# Minibinder variants against an alginate lyase 2 domain-containing protein

Target sequence: MPSSSPGPSAGPSGSASPGPSGAAAPGRPGGGARIPAGVVNLTNWKLTLPVAKAGSSKAQEILQPQLANYAISPYFTVNGSGDGIVFQAQAGGATTSGSGYPRSELREMTGNGAQEASWSTTSGTSTMTLRAAITHLTTVKPQVTVAQVHDSSDDVLVVRLDGPHHLYAEHNGKDYGDLDNNYSLGTPFAVQFVASGGHIRISYNGVPKVDYPISSSGDYFKAGCYTQSNTSKGDAPTAYAEVVIYRLEVAHG

Starting binder sequence: MSRDDDLDTSLSSPENKILYAIALAYFLAGDDAVARAFAALEEENDRELYNRIVKRLREERRRQ

The two are predicted to dock like this:
């Protein structure tokens, strides 16, 4: 107990009786005390929001140490059950310099959030483990990216849902492997990226699905809700995609 | 979606068009100028867009 509280949403995956989280105990203060960093360790992440910075059309970013106590409804909050982080981005949202599409999305960092992560597919092993659900899509272009390997200029390989049901690995409009061809919104799933030996491999619910040979450097992980629509694609500015992340871990060896 | 469409979408904003014009000017001045201009960009998202523009310009040069 005293050296560490039990985790707020430490329920084990794959078990019929996941353990309760001590940090998610009843009686949390309403609204203000329940925060995303209590669900997922955010120490080595920064956040991009679909909200413009003051005085700019560019998307705001939230870095450590502010991220450790941060939430903003509806874009980055804890879900009703307290076991997941809601990431939501509307089609009319602000965008980064590098994209015309809005996001509520985490970018991998190092050094307790102080440095941008940068690794390669050819040296060591880089792993991202994600448990998530896609809970809402835009109407006209119902597409969302939930996880990425990205380099200093472009995505390298991403997991995206092309609604209504096609969850797959994608780069430059090409399908590098289907994860689920009958996905239903709200269904929790597990994805693991493993980059090593000049490959990115993706497992879906524990099953290997994708083996993408690629030599790439300057790489990093991203995870959250990257809405693949905007008002120029015909969606109303309030149309949105939404992803709930229950578990997110990165390891390097 | 094609790579040209993705970049063209991001370049729809006036701020990004300015960065494109700057990137082009340094690209024409040579690789050393490109590297120095990159090092001066403080925002990661600006560096990402700059790299994407330079990559497109290099690809266009190779096709000629």
């Amino acid at each position: 107990m005293p050296s560490s509280s039990p985790g707020p949403s430490a329920g084990p995956s794959g078990s019929a009786s996941p353990g309760p989280s001590g940090a998610a105990a009843p009686g949390r203060p309403g609204g203000g005390a329940r925060i995303p960093a209590g669900v997922v360790n955010l120490t080595n992440w920064k956040l991009t929001l679909p909200v413009a910075k003051a005085g700019s059309s560019k998307a705001q970013e939230i870095l450590q140490p502010q991220l450790a106590n941060y939430a903003i409804s509806p874009y980055f909050t804890v879900n009703g059950s307290g076991d997941g982080i809601v990431f939501q981005a509307q089609a009319g949202g602000a965008t980064t310099s590098g994209s015309g599409y809005p996001r509520s999305e985490l970018r991998e960092m190092t050094g307790n959030g102080a440095q941008e992560a940068s690794w390669s597919t050819t040296s060591g092993t880089s792993t991202m483990t994600l448990r998530a659900a896609i809970t809402h899509l835009t109407t006209v272009k119902p597409q969302v990216t939930v996880a990425q390997v990205h380099d200093s200029s472009d995505d390298v390989l991403v997991v995206r849902l092309d609604g209504p049901h096609h969850l797959y690995a994608e780069h430059n409009g090409k399908d590098y492997g289907d994860l689920d061809n009958n996905y239903s919104l709200g269904t929790p799933f597990a994805v693991q990226f493993v980059a090593s030996g000049g490959h990115i491999r993706i497992s879906y619910n524990g099953v290997p699905k994708v083996d993408y040979p690629i030599s790439s450097s300057g790489d990093y992980f991203k995870a959250g809700c990257y809405t693949q629509s905007n008002t120029s694609k015909g969606d109303a500015p309030t149309a949105y995609a939404e992803v709930v992340i229950y578990r997110l871990e990165v390891a390097h060896g | 979606m094609s790579r040209d469409d993705d970049l063209d979408t991001s370049l729809s904003s006036p701020e990004n068009k300015i960065l494109y014009a700057i990137a082009l000017a340094y690209f024409l001045a040579g690789d050393d100028a490109v590297a120095r201009a990159f090092a001066a960009l403080e925002e990661e998202n600006d560096r990402e867009l700059y790299n994407r523009i330079v990559k497109r310009l290099r690809e266009e040069r190779r096709r000629q």

The target was a bacterial alginate lyase 2 domain-containing protein. Its site combined charged strand residues (K46, R107 and E116) with serine-containing loops at T96–Y101 and S152–D154, and extended to Y226 and K233. The 64-residue binder met it mainly through helix 4 and the N-terminal loop, with further contacts from helices 1 and 2. All structures and binding outcomes here were predicted, not measured.

## Helix 4, helix 2 and the N-terminal loop

The first design combined N45→A and R47→L; relative to the starting binder, predicted binding deteriorated sharply. Binder N45 had hydrogen-bonded to target E61 and rested against T96, while binder R47 had formed a salt bridge with target E116. Nonpolar replacements could not supply those polar interactions, which may explain why the variant had no reliable placement on the target.

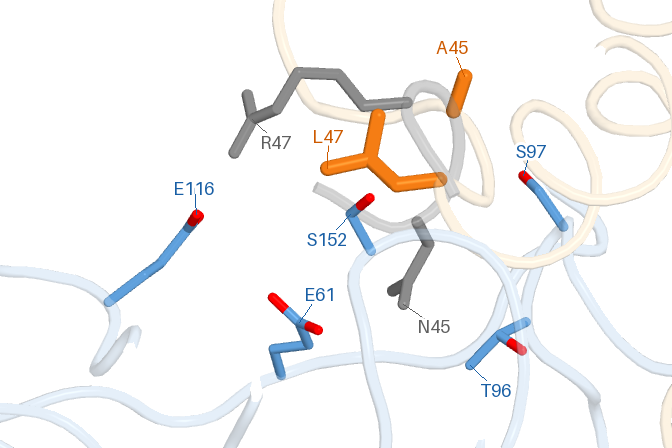
N45→A and R47→L overlaid on the earlier pose near target E61, T96 and E116, with old side chains gray, new ones orange and target residues blue. In every panel, a dashed line is a polar contact in that particular model; only those that persist from model to model count as bonds in the text.

If tested, R3→L with E15→Q should come out level with the running best. Binder position 3 only grazed the target with either side chain. Binder E15 had hydrogen-bonded to target S57 and leaned on K58, whereas Q15 merely brushed S57, suggesting that those contacts mattered little. The starting binder was retained.

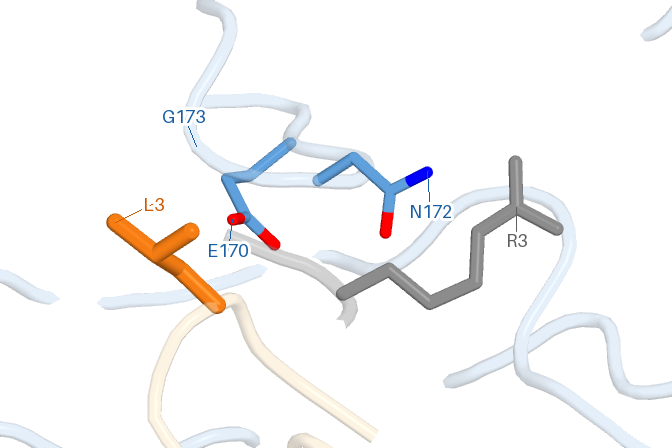
R3→L near target E170, N172 and G173, with the old binder overlaid on the new pose.

The E15→H and R47→Y mutations greatly reduced predicted affinity. No dependable bound arrangement emerged. Since the binder had tolerated glutamine at position 15, losing the R47 salt bridge to target E116 was the likelier cause, although the histidine could also have contributed.

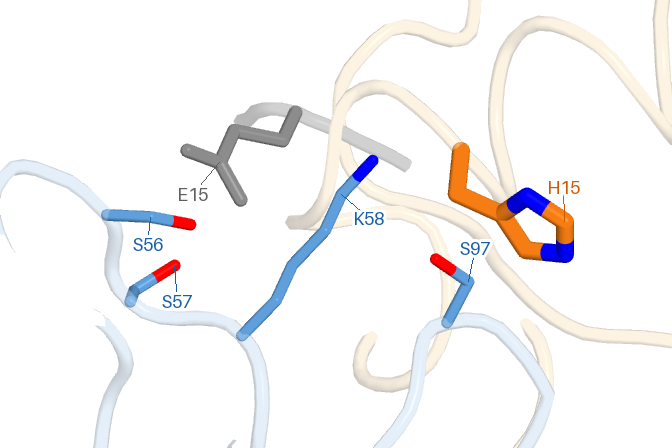
E15→H overlaid on the earlier pose near target S57 and K58.

Here R3→N with S10→V raised predicted binding, and this design became the running best. The pose shifted, and binder N3 hydrogen-bonded to target T145, R160 and E170, lay against V158 and Q228, and bonded through its backbone to Y226 and Q228. Binder V10 rested on target G98, where the serine had touched S99. A compact amide can both donate and accept hydrogen bonds, which plausibly suited these mixed polar surroundings, but neither mutation was tried alone.

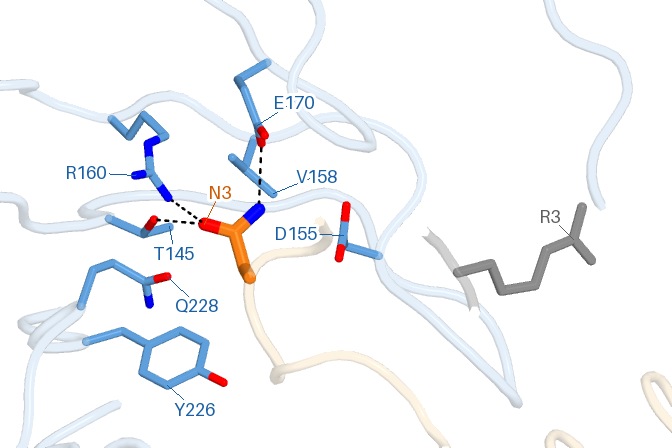
R3→N among target T145, R160, E170 and Q228, with the old binder overlaid on the new pose.

S2→L and D46→R in the binder were expected to lower affinity substantially. Binder S2 had only skimmed target D155 and N172, while binder D46 had hydrogen-bonded to target S97. The variant could not be placed with confidence, so it was unclear whether added bulk or the charge reversal was responsible.

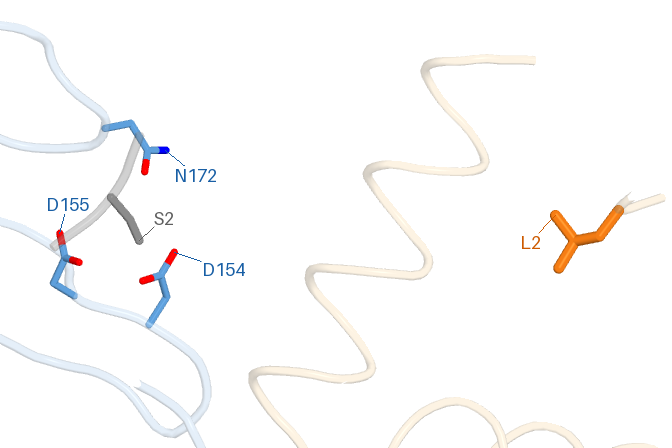
S2→L overlaid on the earlier pose near target D154, D155 and N172.

For D4→E with R47→Y, modelled binding fell far below the running best. Binder D4 had formed a salt bridge with target R103 and a hydrogen bond with Y226. Glutamate preserved the charge but lengthened the reach, and tyrosine again removed the binder's positive partner for target E116. Either could have mattered, and there was no trustworthy complex to inspect.

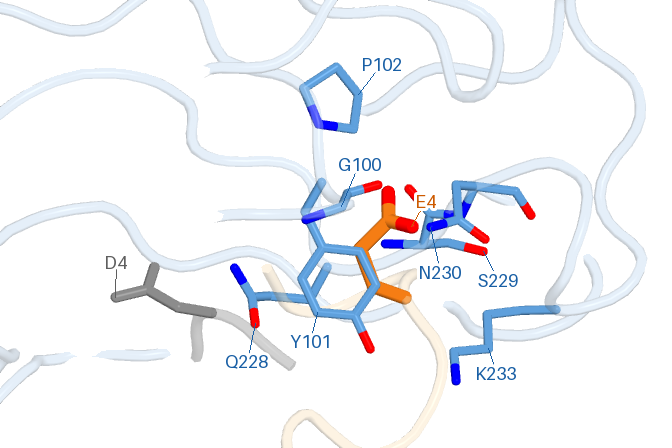
D4→E overlaid on the earlier pose near target Y101, Q228, N230 and K233.

## Contacts around target S97 and G98

If tested, N3→M with L49→K should come out far behind the running best. Methionine could not reproduce the side-chain hydrogen bonds of binder N3 and found no stable contact, while neighbouring D4 lost its bond to target Y226. Binder K49 still lay against target S97, as leucine had. The visible losses were therefore N-terminal, though the new charge may also have been costly.

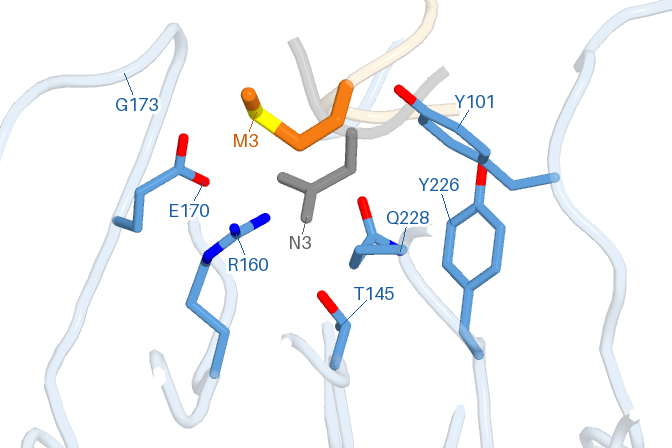
N3→M with target T145, R160, E170 and Y226.

The V10→L and L49→H mutations reduced predicted affinity. Locally, contacts grew: binder L10 reached target S99 as well as G98, and binder H49 stayed against target S97, bonded to its backbone and touched G98. However, binder M1 lost its backbone bond to target G173, and binder N3 lost target T145 and V158. Accommodating the new side chains may have disturbed the N-terminus.

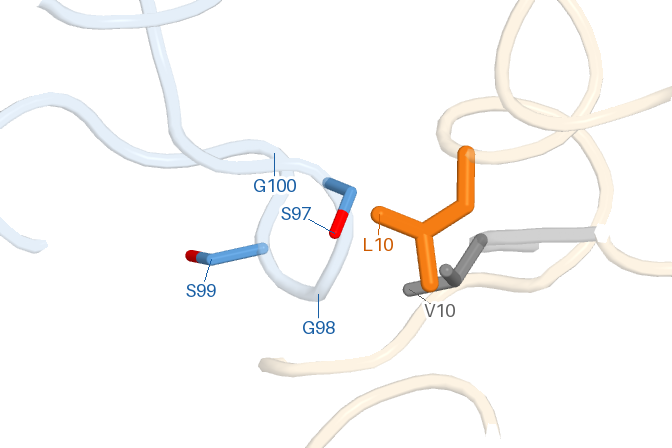
V10→L beside target S97, G98, S99 and G100.

## The charged strand patch and surrounding loops

Here D5→N with E44→K lowered predicted binding steeply, leaving no credible pose. Binder D5 had hydrogen-bonded to target Y101 and paired with K233. Binder E44 had formed salt bridges with target K46 and R107, so a lysine there probably turned attraction into repulsion, though this design did not separate the two effects.

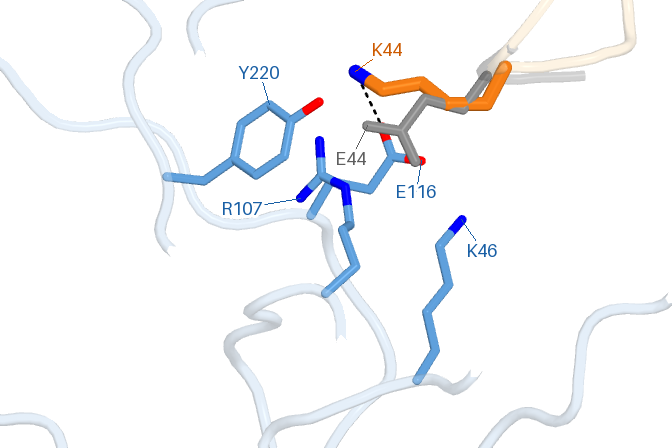
E44→K with target K46, R107 and E116.

E43→R and E48→A in the binder were expected to weaken affinity greatly. At binder position 43, a salt bridge with target K53 gave way to neighbouring positive charges. Binder E48 had hydrogen-bonded to target Y220 and rested on S152, whereas alanine scarcely reached S152 and S153. Binder N3 also lost contacts, so repulsion and a looser fit may have acted together.

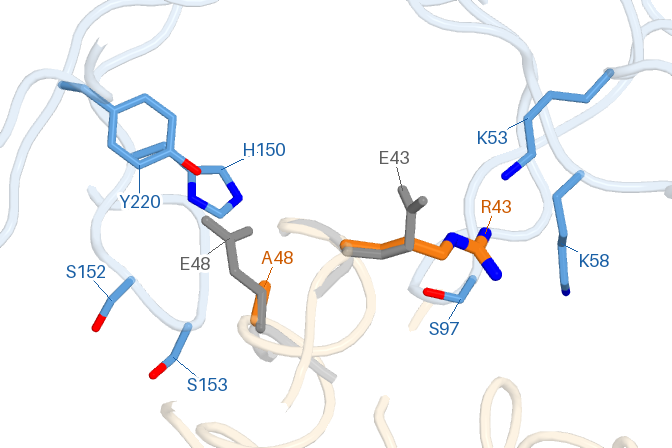
E48→A and E43→R with target K53, S152, S153 and Y220.

For D46→T with E48→V, computed binding improved on the running best, and both mutations were carried forward. Binder T46 gave up the aspartate's hydrogen bonding to target S97, and binder V48 sat against target S153 without the glutamate's bond to Y220. Elsewhere, the backbone of binder D4 gained bonds to target S99 and G100. Valine may have offered packing that alanine could not, and shedding negative charge near target D154 may have helped, but the credit belonged to the pair.

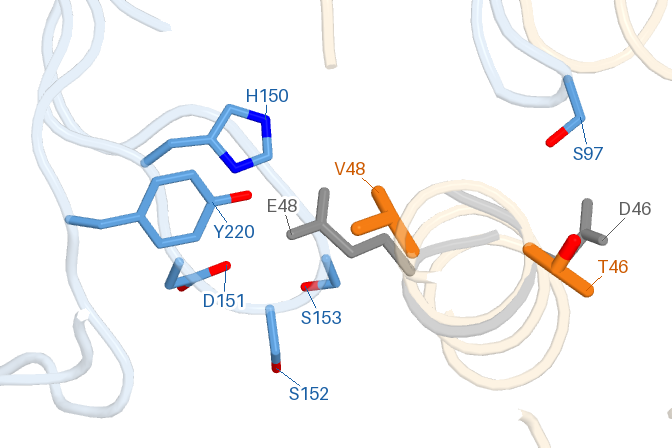
E48→V and D46→T with target S97, S152, S153 and Y220.

## The N-terminal loop and the length of helix 4

If tested, D5→N with F38→E should come out ahead of the running best, which this design replaced. Binder D5 had by then been bonded to target N230 and paired with K233; the asparagine instead hydrogen-bonded to target S99 and Y226 and nestled against S99 and Y101. Binder D4 took over the K233 salt bridge, while binder N3 lost its bonds to target R160, E170 and Y226. Position 38, on binder helix 3, had no lasting target contact before or after. The loop rearrangement was thus the more apparent explanation, although an indirect effect of E38 remained possible.

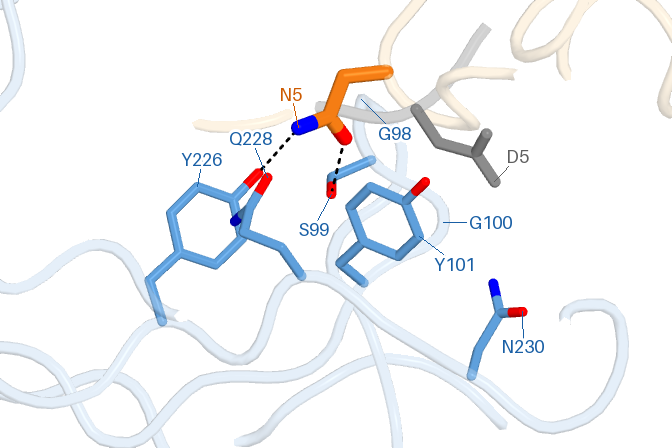
D5→N among target S99, Y101, Y226 and N230.

The M1→Q and E44→L mutations cut predicted affinity severely. Binder M1 had lain against target K141 and K233, and glutamine held neither. Binder L44 still touched target R107 but could not form salt bridges with it or K46. Together with the earlier lysine variant, this suggested that position 44 needed negative charge.

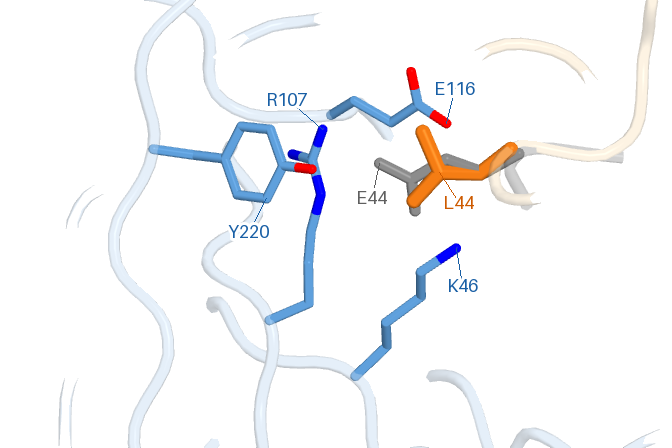
E44→L with target K46, R107 and E116.

Here E15→R with R52→L lowered modelled binding sharply, and no convincing complex was obtained. Binder E15 had made only glancing contact with target K58, whereas binder R52 had hydrogen-bonded to the backbone of target G98 and leaned on S153. Leucine probably broke this link between the two target loops, and arginine near K58 may have added repulsion.

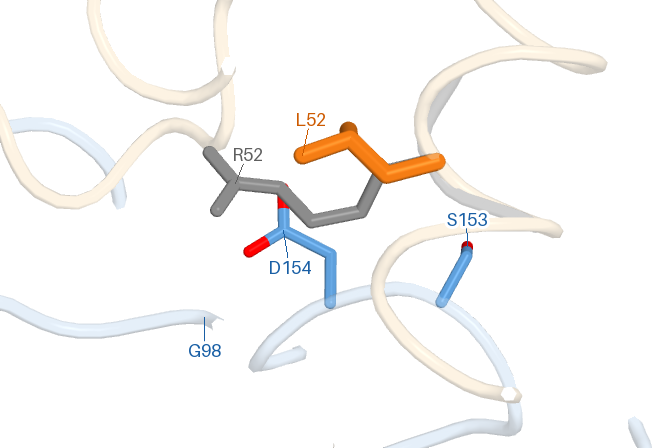
R52→L overlaid on the earlier pose near target G98, S153 and D154.

R36→K and E43→D in the binder were expected to leave affinity about the same, and were not kept. Both preserved charge, and position 36 on helix 3 had no persistent target contact. Binder E43 had already lost its salt bridge to target K53 and sat near the like-charged E61; the shorter aspartate only brushed K53.

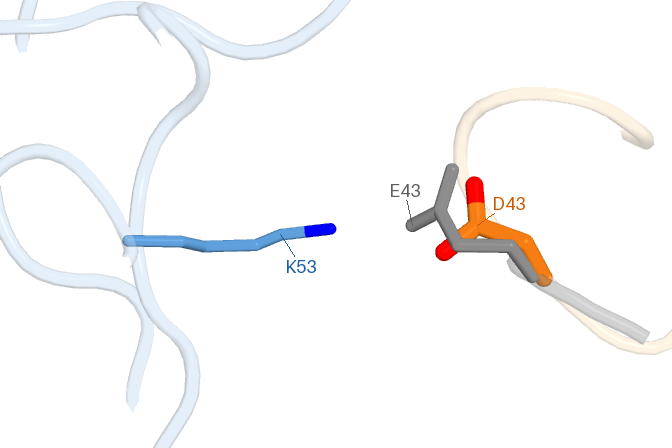
E43→D beside target K53.

For R52→W with K55→L, predicted binding deteriorated greatly relative to the running best. Binder W52 rested on target D154 and lacked the arginine's bond to G98, while binder position 55 remained marginal to target S153. The pose shifted, costing binder D4 its salt bridge with target K233 and binder N5 its contacts with target Y101 and Y226. The bulky ring may have driven that movement, though it was not tested alone.

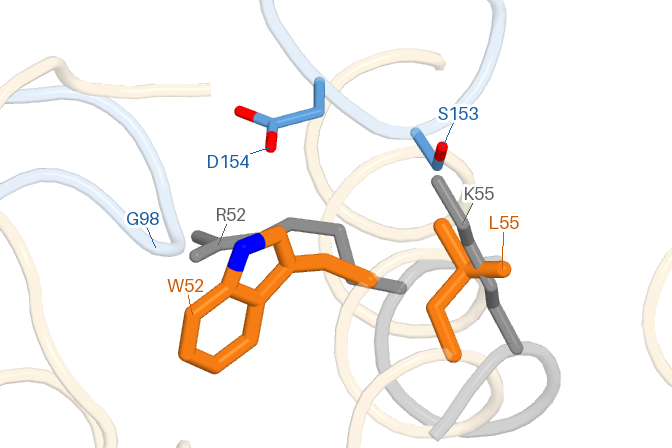
R52→W and K55→L with target G98, S153 and D154.

## The whole interface

The best design overall carried R3→N, D5→N, S10→V, F38→E, D46→T and E48→V, and was predicted to bind far better than the start.

Final binder sequence: MSNDNDLDTVLSSPENKILYAIALAYFLAGDDAVARAEAALEEENTRVLYNRIVKRLREERRRQ

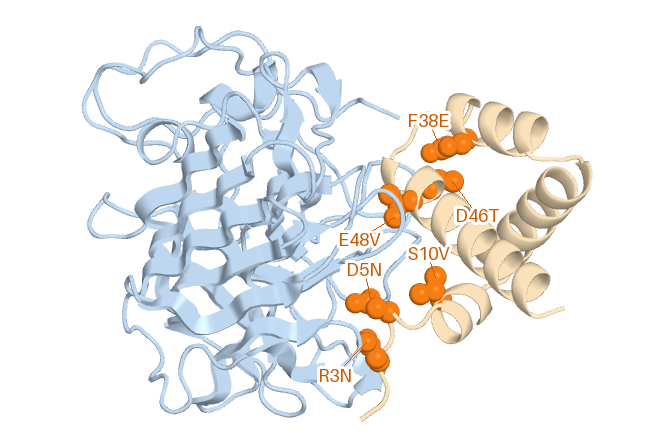
The final complex, with the target pale blue, the binder pale orange and side chains that differ from the start shown as orange spheres.

On binder helix 4, the predictions favored complementary charges and hydrogen bonds: an acid at 44 for target K46 and R107, an amide at 45 for E61, and arginines at 47 and 52 for E116 and the G98 backbone. Compact, uncharged side chains suited the positions facing the target's serine-containing loops, namely binder V10, T46 and V48, with leucine retained at 49. At the N-terminus, they favored binder M1 and D4 against target K233, and a neutral amide at 5 for target S99 and Y226. Asparagine was retained at binder position 3, although its early contacts did not persist.

Because mutations came in pairs, these preferences were inferences. Conservative changes at binder positions 15, 36 and 43 were tolerated. The predictions disfavored designs that removed the charge at 44, 47 or 52, introduced positive charge at 15, 43, 44, 46 or 49, or added bulk beside target G98.